The starting design is a nanobody modelled with all three CDRs against a loop-rich surface of an actinomycete HpcH/HpaI aldolase/citrate lyase domain-containing protein.

Target: METARSFLFVPGNRPDRFAKAESAGPDLVILDLEDAVAPAEKERALHEVVPWAAAHGRCMVRVNGLSTPWGRSELEALRGAGVPIMLPKSDRVADLLEAAELSGGAPLLALVETPRGVQAASALADSGMVARLALGNVDLAASLGVDPASRAALAAARSALVAASAAASLPGPVDGVTTALDDPDRLVDDLDHAKEMGLTGRLCIHPRQVGPTNTAMSPSPAELAWAQGVLDAEGGGGVVVLDGAMLDAPVFDRARRLVARSRASRIDNI

Starting nanobody: QVQLQESGGGLVQPGGSLRLSCAASGTTDIIFRVGWYRQAPGKERELVASINIWDATEYAESVEGRFTISRDNVKNTLYLQMNSLKPEDTAMYYCRDETRNSWGQGTQVTVSS

Predicted complex (target, then binder):
Amino acid sequence: METARSFLFVPGNRPDRFAKAESAGPDLVILDLEDAVAPAEKERALHEVVPWAAAHGRCMVRVNGLSTPWGRSELEALRGAGVPIMLPKSDRVADLLEAAELSGGAPLLALVETPRGVQAASALADSGMVARLALGNVDLAASLGVDPASRAALAAARSALVAASAAASLPGPVDGVTTALDDPDRLVDDLDHAKEMGLTGRLCIHPRQVGPTNTAMSPSPAELAWAQGVLDAEGGGGVVVLDGAMLDAPVFDRARRLVARSRASRIDNI
Amino acid sequence: QVQLQESGGGLVQPGGSLRLSCAASGTTDIIFRVGWYRQAPGKERELVASINIWDATEYAESVEGRFTISRDNVKNTLYLQMNSLKPEDTAMYYCRDETRNSWGQGTQVTVSS
């Protein structure tokens, strides 16, 4: 979860797609019970998702929210499945507490996709209940009356999630989806923008988005060289200066995170 | 900036069929959530059917079992197959990109003997 780069959605009512989604190589498959599943199919989808999630280690489940008829029973059914849970429309710490209780303490990814959720980002991150934040750009943009692809319109939301994550010592947040499936340059541009803003992963809605996302969200050779230099200087004692800059606790923490992300990427390549 | 253009409306006898199309332009994005709405004279506009990027669908009770929403992501086009048409289905039919809150201009469907 902490070092995951790509998160690939698959409809929870399509068990015929679960293995294919896994084989696309995302760091996590999201078995979706929410938007990808019509209301009439949500109970059946749950029955397909729970056994599969219990048997596979590289997945998570997006449940329906606590304000819906399905969310509580879905959280209870996932108790003991051993997988992380994405909580949609996360905007209240009380909901995180209830989701943690119902699921038996499953790791939570808070999907921030409402204006209230953006305003609550610091409280959500500080709650001790979430492992990471994610941006739901499509639903947030709909609530704001803006285009989900507009970087200017969503800049404040992205910055708020990044700042909240950093202040709570969480990994950088997961960025939203790219809906321009027939425009691969658009995905590359969105990934470059996410890295510039401090986001460290991306939600994917098609298998072909996985490879580029994994590559872009892995530390570059230059970033890894910098991080290793910082960590080597830490072990040297005395005043720590690298390339004319004094190194302090936040810089060392960033270097450690980069090295941890690089190790996770090499495991996937092996 | 998204532009929606409906087509396929017309006059049909009760029990007949029509297929409406809604072509999207002005974007390279797949429409994330899109729906068909209708408005009869003197009535409020109502949801008929909706579909999202994962093909999850919802239907109004009055049309369930008779109408089918679908889409073609290659053509960026939304369809409404309307079977077993009734006089009560007479309305102006509109396509809506629900994410961007964009509407088409509408296409008239008239069911009369």

Numbering is sequential along each chain, with no antibody scheme. In CDR1, Asp29 and Ile30 hold the target's Thr179 loop, and Arg33 pairs with target Asp35 and Asp139. CDR2's Trp54 lies on target Phe9 and Pro11, while CDR3's Arg100 pairs with target Asp147. Every structure here, and every gain, loss or tie, is a computational estimate. Each design is compared with the best so far, the reference.

Arginine in place of Thr99 is predicted to weaken binding. This CDR3 residue trades packing on target Pro148 for Val138 and salt bridges to Asp35 and Asp139. Arg33 already serves those carboxylates, so another positive charge may not repay the cost of burial.

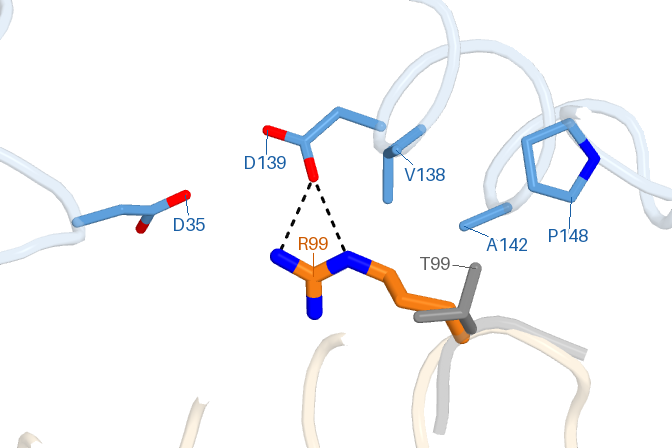
Thr99 to arginine near target Asp35, Asp139 and Pro148, with the old side chain gray, the new one orange and target residues blue. These views use one predicted model apiece and draw its polar contacts as dashes; the text goes by what most predictions agree on, which may be fewer bonds.

Tryptophan in place of Phe32 gives a better predicted binder. Phenylalanine reaches only target Val138, whereas the indole also covers Val177, Thr179 and Ile205 and hydrogen-bonds to Asp35. The larger ring probably fills spare room in a mostly nonpolar pocket. This becomes the reference.

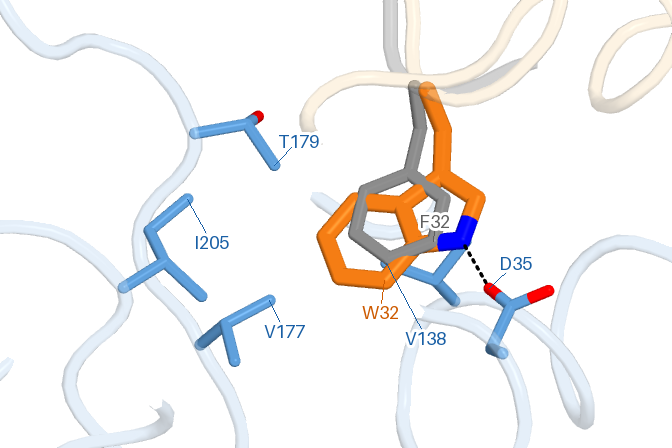
Phe32 to tryptophan, with target Asp35, Val138, Val177, Thr179 and Ile205.

Lysine in place of Thr28, with valine in place of Ala56, is expected to help. Thr28 only grazes target Ala180, but lysine forms a salt bridge with Asp183. In CDR2, valine extends alanine's contact with target Ala38 to Ala36 and Val37. Either swap could be responsible, and both carry forward.

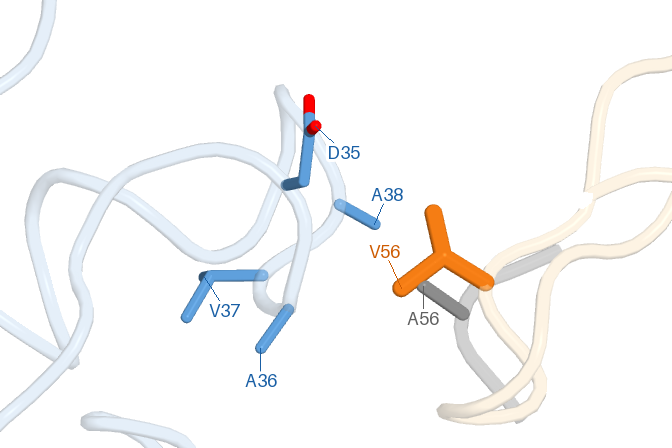
Ala56 to valine, beside target Ala36, Val37 and Ala38.

Valine in place of Ile30 and aspartate in place of Asn52 are together predicted to be strongly deleterious. The nanobody docks differently, with residue 30 leaving target Thr179 and Leu181 for Ile205. Asn52's hydrogen bond to the target's Asp35 backbone gives way to a salt bridge with Arg17, perhaps because aspartate cannot donate that bond and is repelled by Asp35.

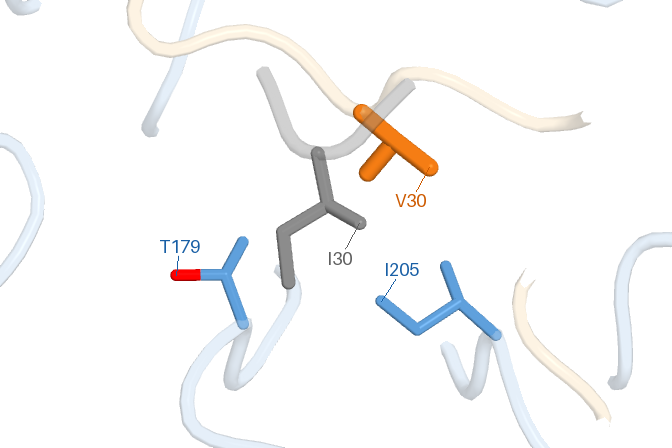
Ile30 to valine near target Thr179 and Ile205, with the old binder laid onto the new pose.

With glutamate in place of Asp29 and threonine in place of Ile30, the design is a poorer predicted binder. Glutamate keeps the bonds to target Thr179, Ala180 and Arg186, and threonine still touches Leu181. Binder Ile53 loses target Ile205, but the contacts offer no clear explanation.

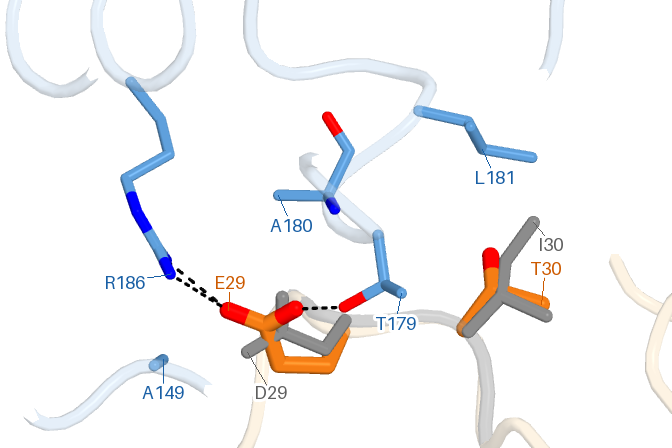
Asp29 to glutamate and Ile30 to threonine, with target Thr179, Ala180, Leu181 and Arg186.

Putting leucine in place of Asp29 and alanine in place of Val56 is expected to hurt badly. No reliable binding arrangement emerges. Earlier designs dock with Ala56, so suspicion falls on leucine, which cannot supply aspartate's hydrogen bonds or its salt bridge to target Arg186.

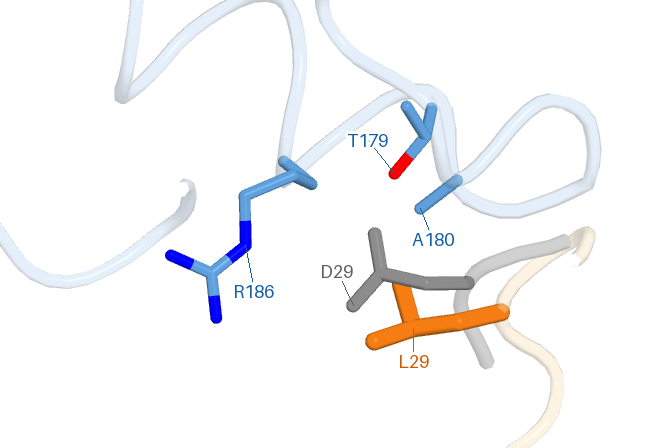
Asp29 to leucine, with target Thr179, Ala180 and Arg186.

Valine in place of Ile30, on its own, is predicted to be neutral, and the reference stays. The backbone hydrogen bond to target Thr179 and the packing on Leu181 both survive. That points to Asp52, alone or in combination, as the cause of the earlier change in docking.

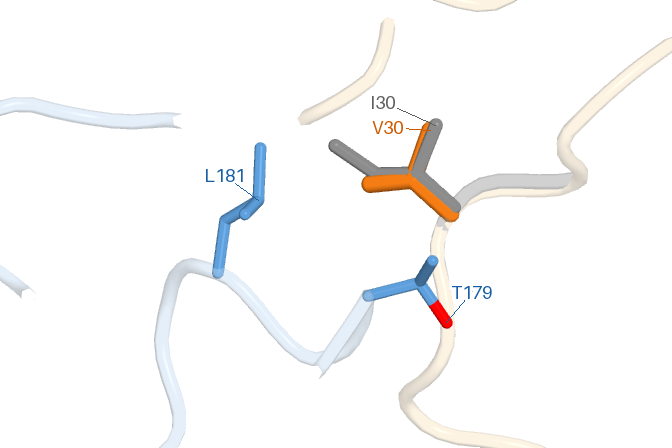
Ile30 to valine, against target Thr179 and Leu181.

Leucine in place of Trp32 makes a much poorer predicted binder. It retains target Val138 and Thr179 but cannot reach Val177 or Ile205. As with phenylalanine, hydrophobicity seems insufficient without the indole's breadth.

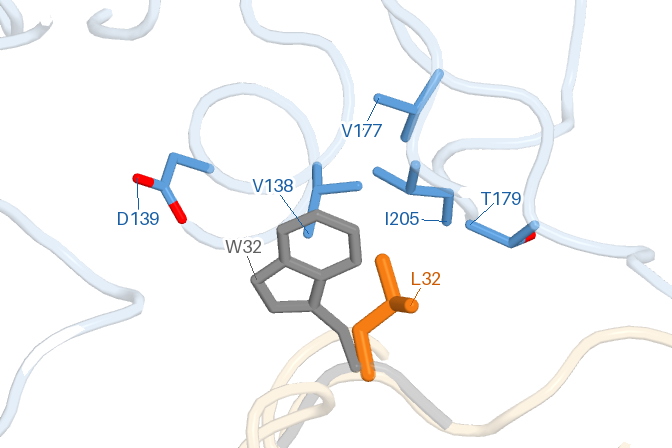
Trp32 to leucine, among target Val138, Val177, Thr179 and Ile205.

Histidine in place of Lys28, plus lysine in place of Val56, is predicted to weaken binding sharply. Histidine gives up the salt bridge to target Asp183. Lys56 gains one to Asp35 but loses Ala36 and Val37, so the new charge pair apparently cannot offset the combined losses.

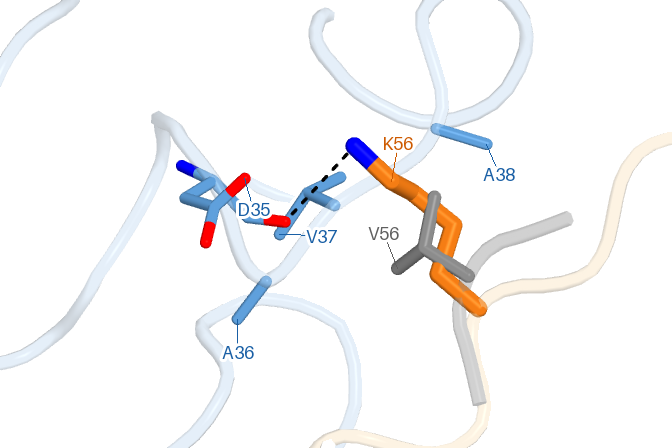
Val56 to lysine, with target Asp35, Ala36, Val37 and Ala38.

Leucine in place of Ile30 and isoleucine in place of Val56 are jointly expected to hurt. Both keep their target partners, yet binder Asp29 loses its hydrogen bonds to Thr179 and Ala180. The altered shapes may nudge CDR1, though neither swap is isolated.

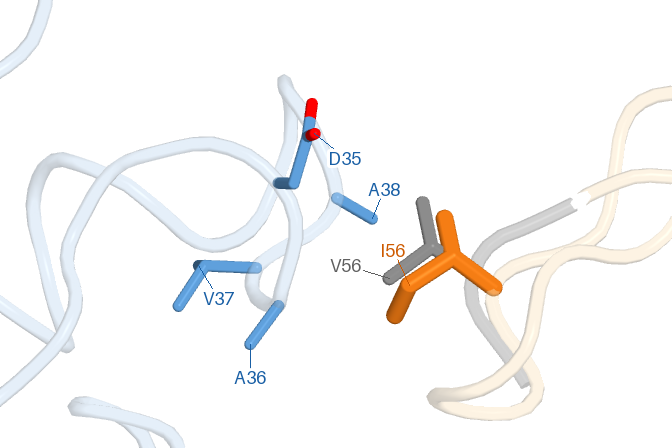
Val56 to isoleucine, beside target Ala36, Val37 and Ala38.

Leucine in place of Ile31, along with isoleucine in place of Thr99, is predicted to be beneficial. Residue 31 has no lasting target contact either way. Ile99 keeps target Pro148 and adds Val138 and Ala142, suggesting that this patch suits a nonpolar side chain, though an indirect effect of Leu31 remains possible. Both swaps enter the reference.

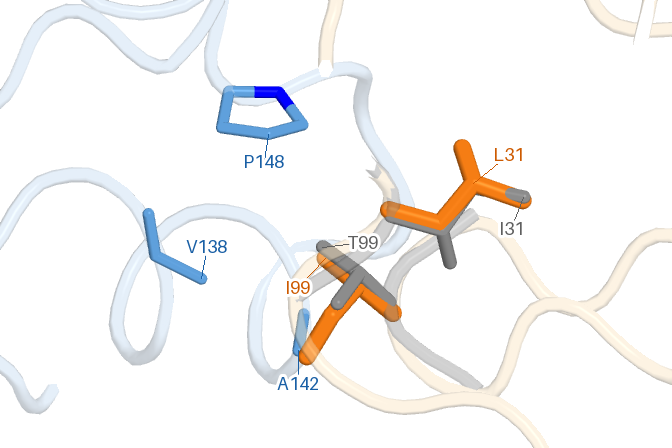
Thr99 to isoleucine and Ile31 to leucine, with target Val138, Ala142 and Pro148.

Histidine in place of Ile30 leaves predicted binding about the same, so the reference is unchanged. It keeps target Thr179 and Leu181 and adds a hydrogen bond to Asp182. Binder Asp29 meanwhile loses two hydrogen bonds, which may cancel the gain.

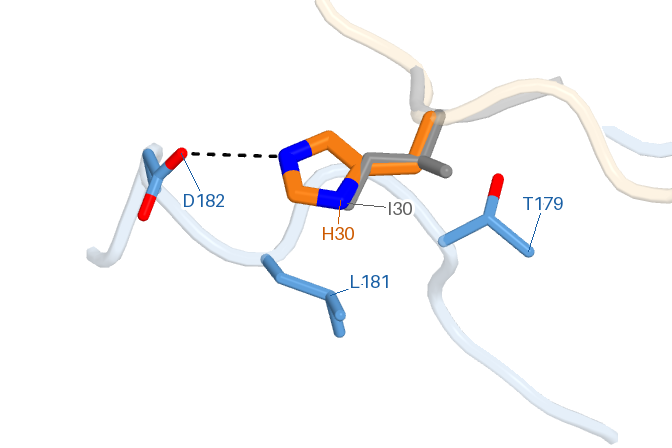
Ile30 to histidine, with target Thr179, Leu181 and Asp182.

A design with glycine in place of Asp29 and threonine in place of Ile99 is a far poorer predicted binder. Glycine only brushes the target's Thr179 loop and cannot pair with Arg186, while threonine surrenders Val138 and Ala142. Both losses plausibly contribute.

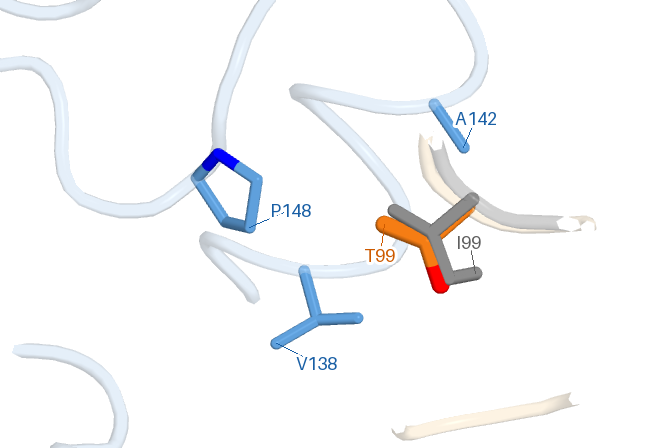
Ile99 to threonine, near target Val138, Ala142 and Pro148.

Proline in place of both Asp29 and Ile30 is predicted to be deleterious. Pro29 lacks aspartate's polar bonds. Pro30 still touches target Leu181 but loses the backbone bond to Thr179, consistent with proline having no amide hydrogen.

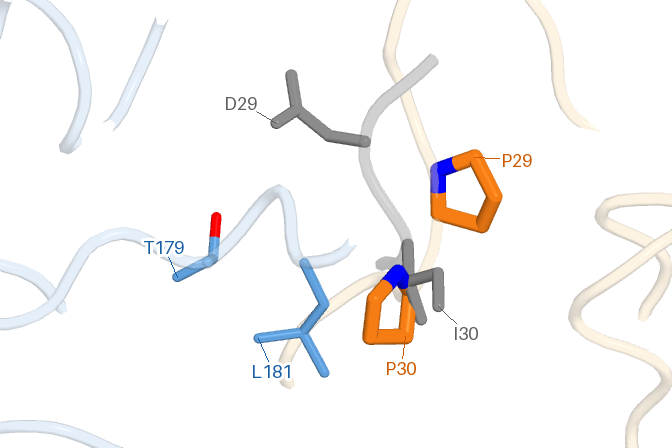
Asp29 and Ile30 to proline near target Thr179 and Leu181, with the old binder laid onto the new pose.

The best design overall carries Lys28, Leu31, Trp32, Val56 and Ile99. It is a far better predicted binder than the start, with a confidently modelled interface.

Final nanobody: QVQLQESGGGLVQPGGSLRLSCAASGTKDILWRVGWYRQAPGKERELVASINIWDVTEYAESVEGRFTISRDNVKNTLYLQMNSLKPEDTAMYYCRDEIRNSWGQGTQVTVSS

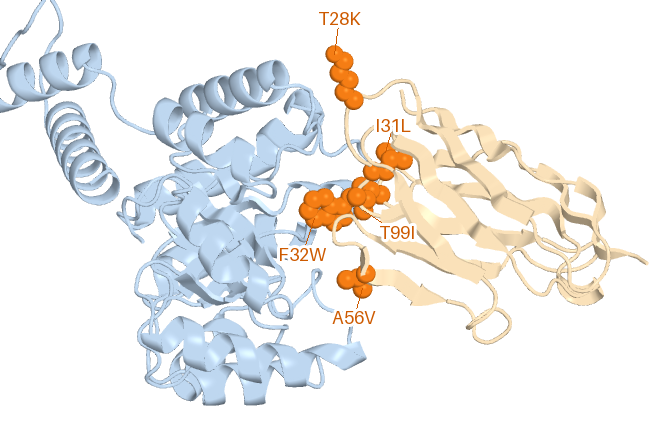
The final complex, with the target pale blue, the binder pale orange and side chains that differ from the start as orange spheres.

For this target, the predictions favor nonpolar packing backed by well-placed polar bonds. The clearest preference is tryptophan at binder position 32, spanning target Val138, Val177, Thr179 and Ile205. Ile99 suits the target's Val138, Ala142 and Pro148 patch, Val56 suits Ala36 to Ala38, and Lys28 sits against Asp183, although each arrives with another swap. Trp54 on target Phe9 and Pro11 and Arg100 on Asp147 also carry the interface but are never varied.

The predictions also favor keeping Asp29 for target Thr179, Ala180 and Arg186, and Asn52 for the Asp35 backbone. Every design replacing either fares worse, always alongside a second swap. Binder position 30 accepts isoleucine, valine or histidine, all of which preserve its backbone bond. They disfavor smaller residues at 32, prolines at 29 and 30, and trading nonpolar packing at 56 or 99 for a salt bridge.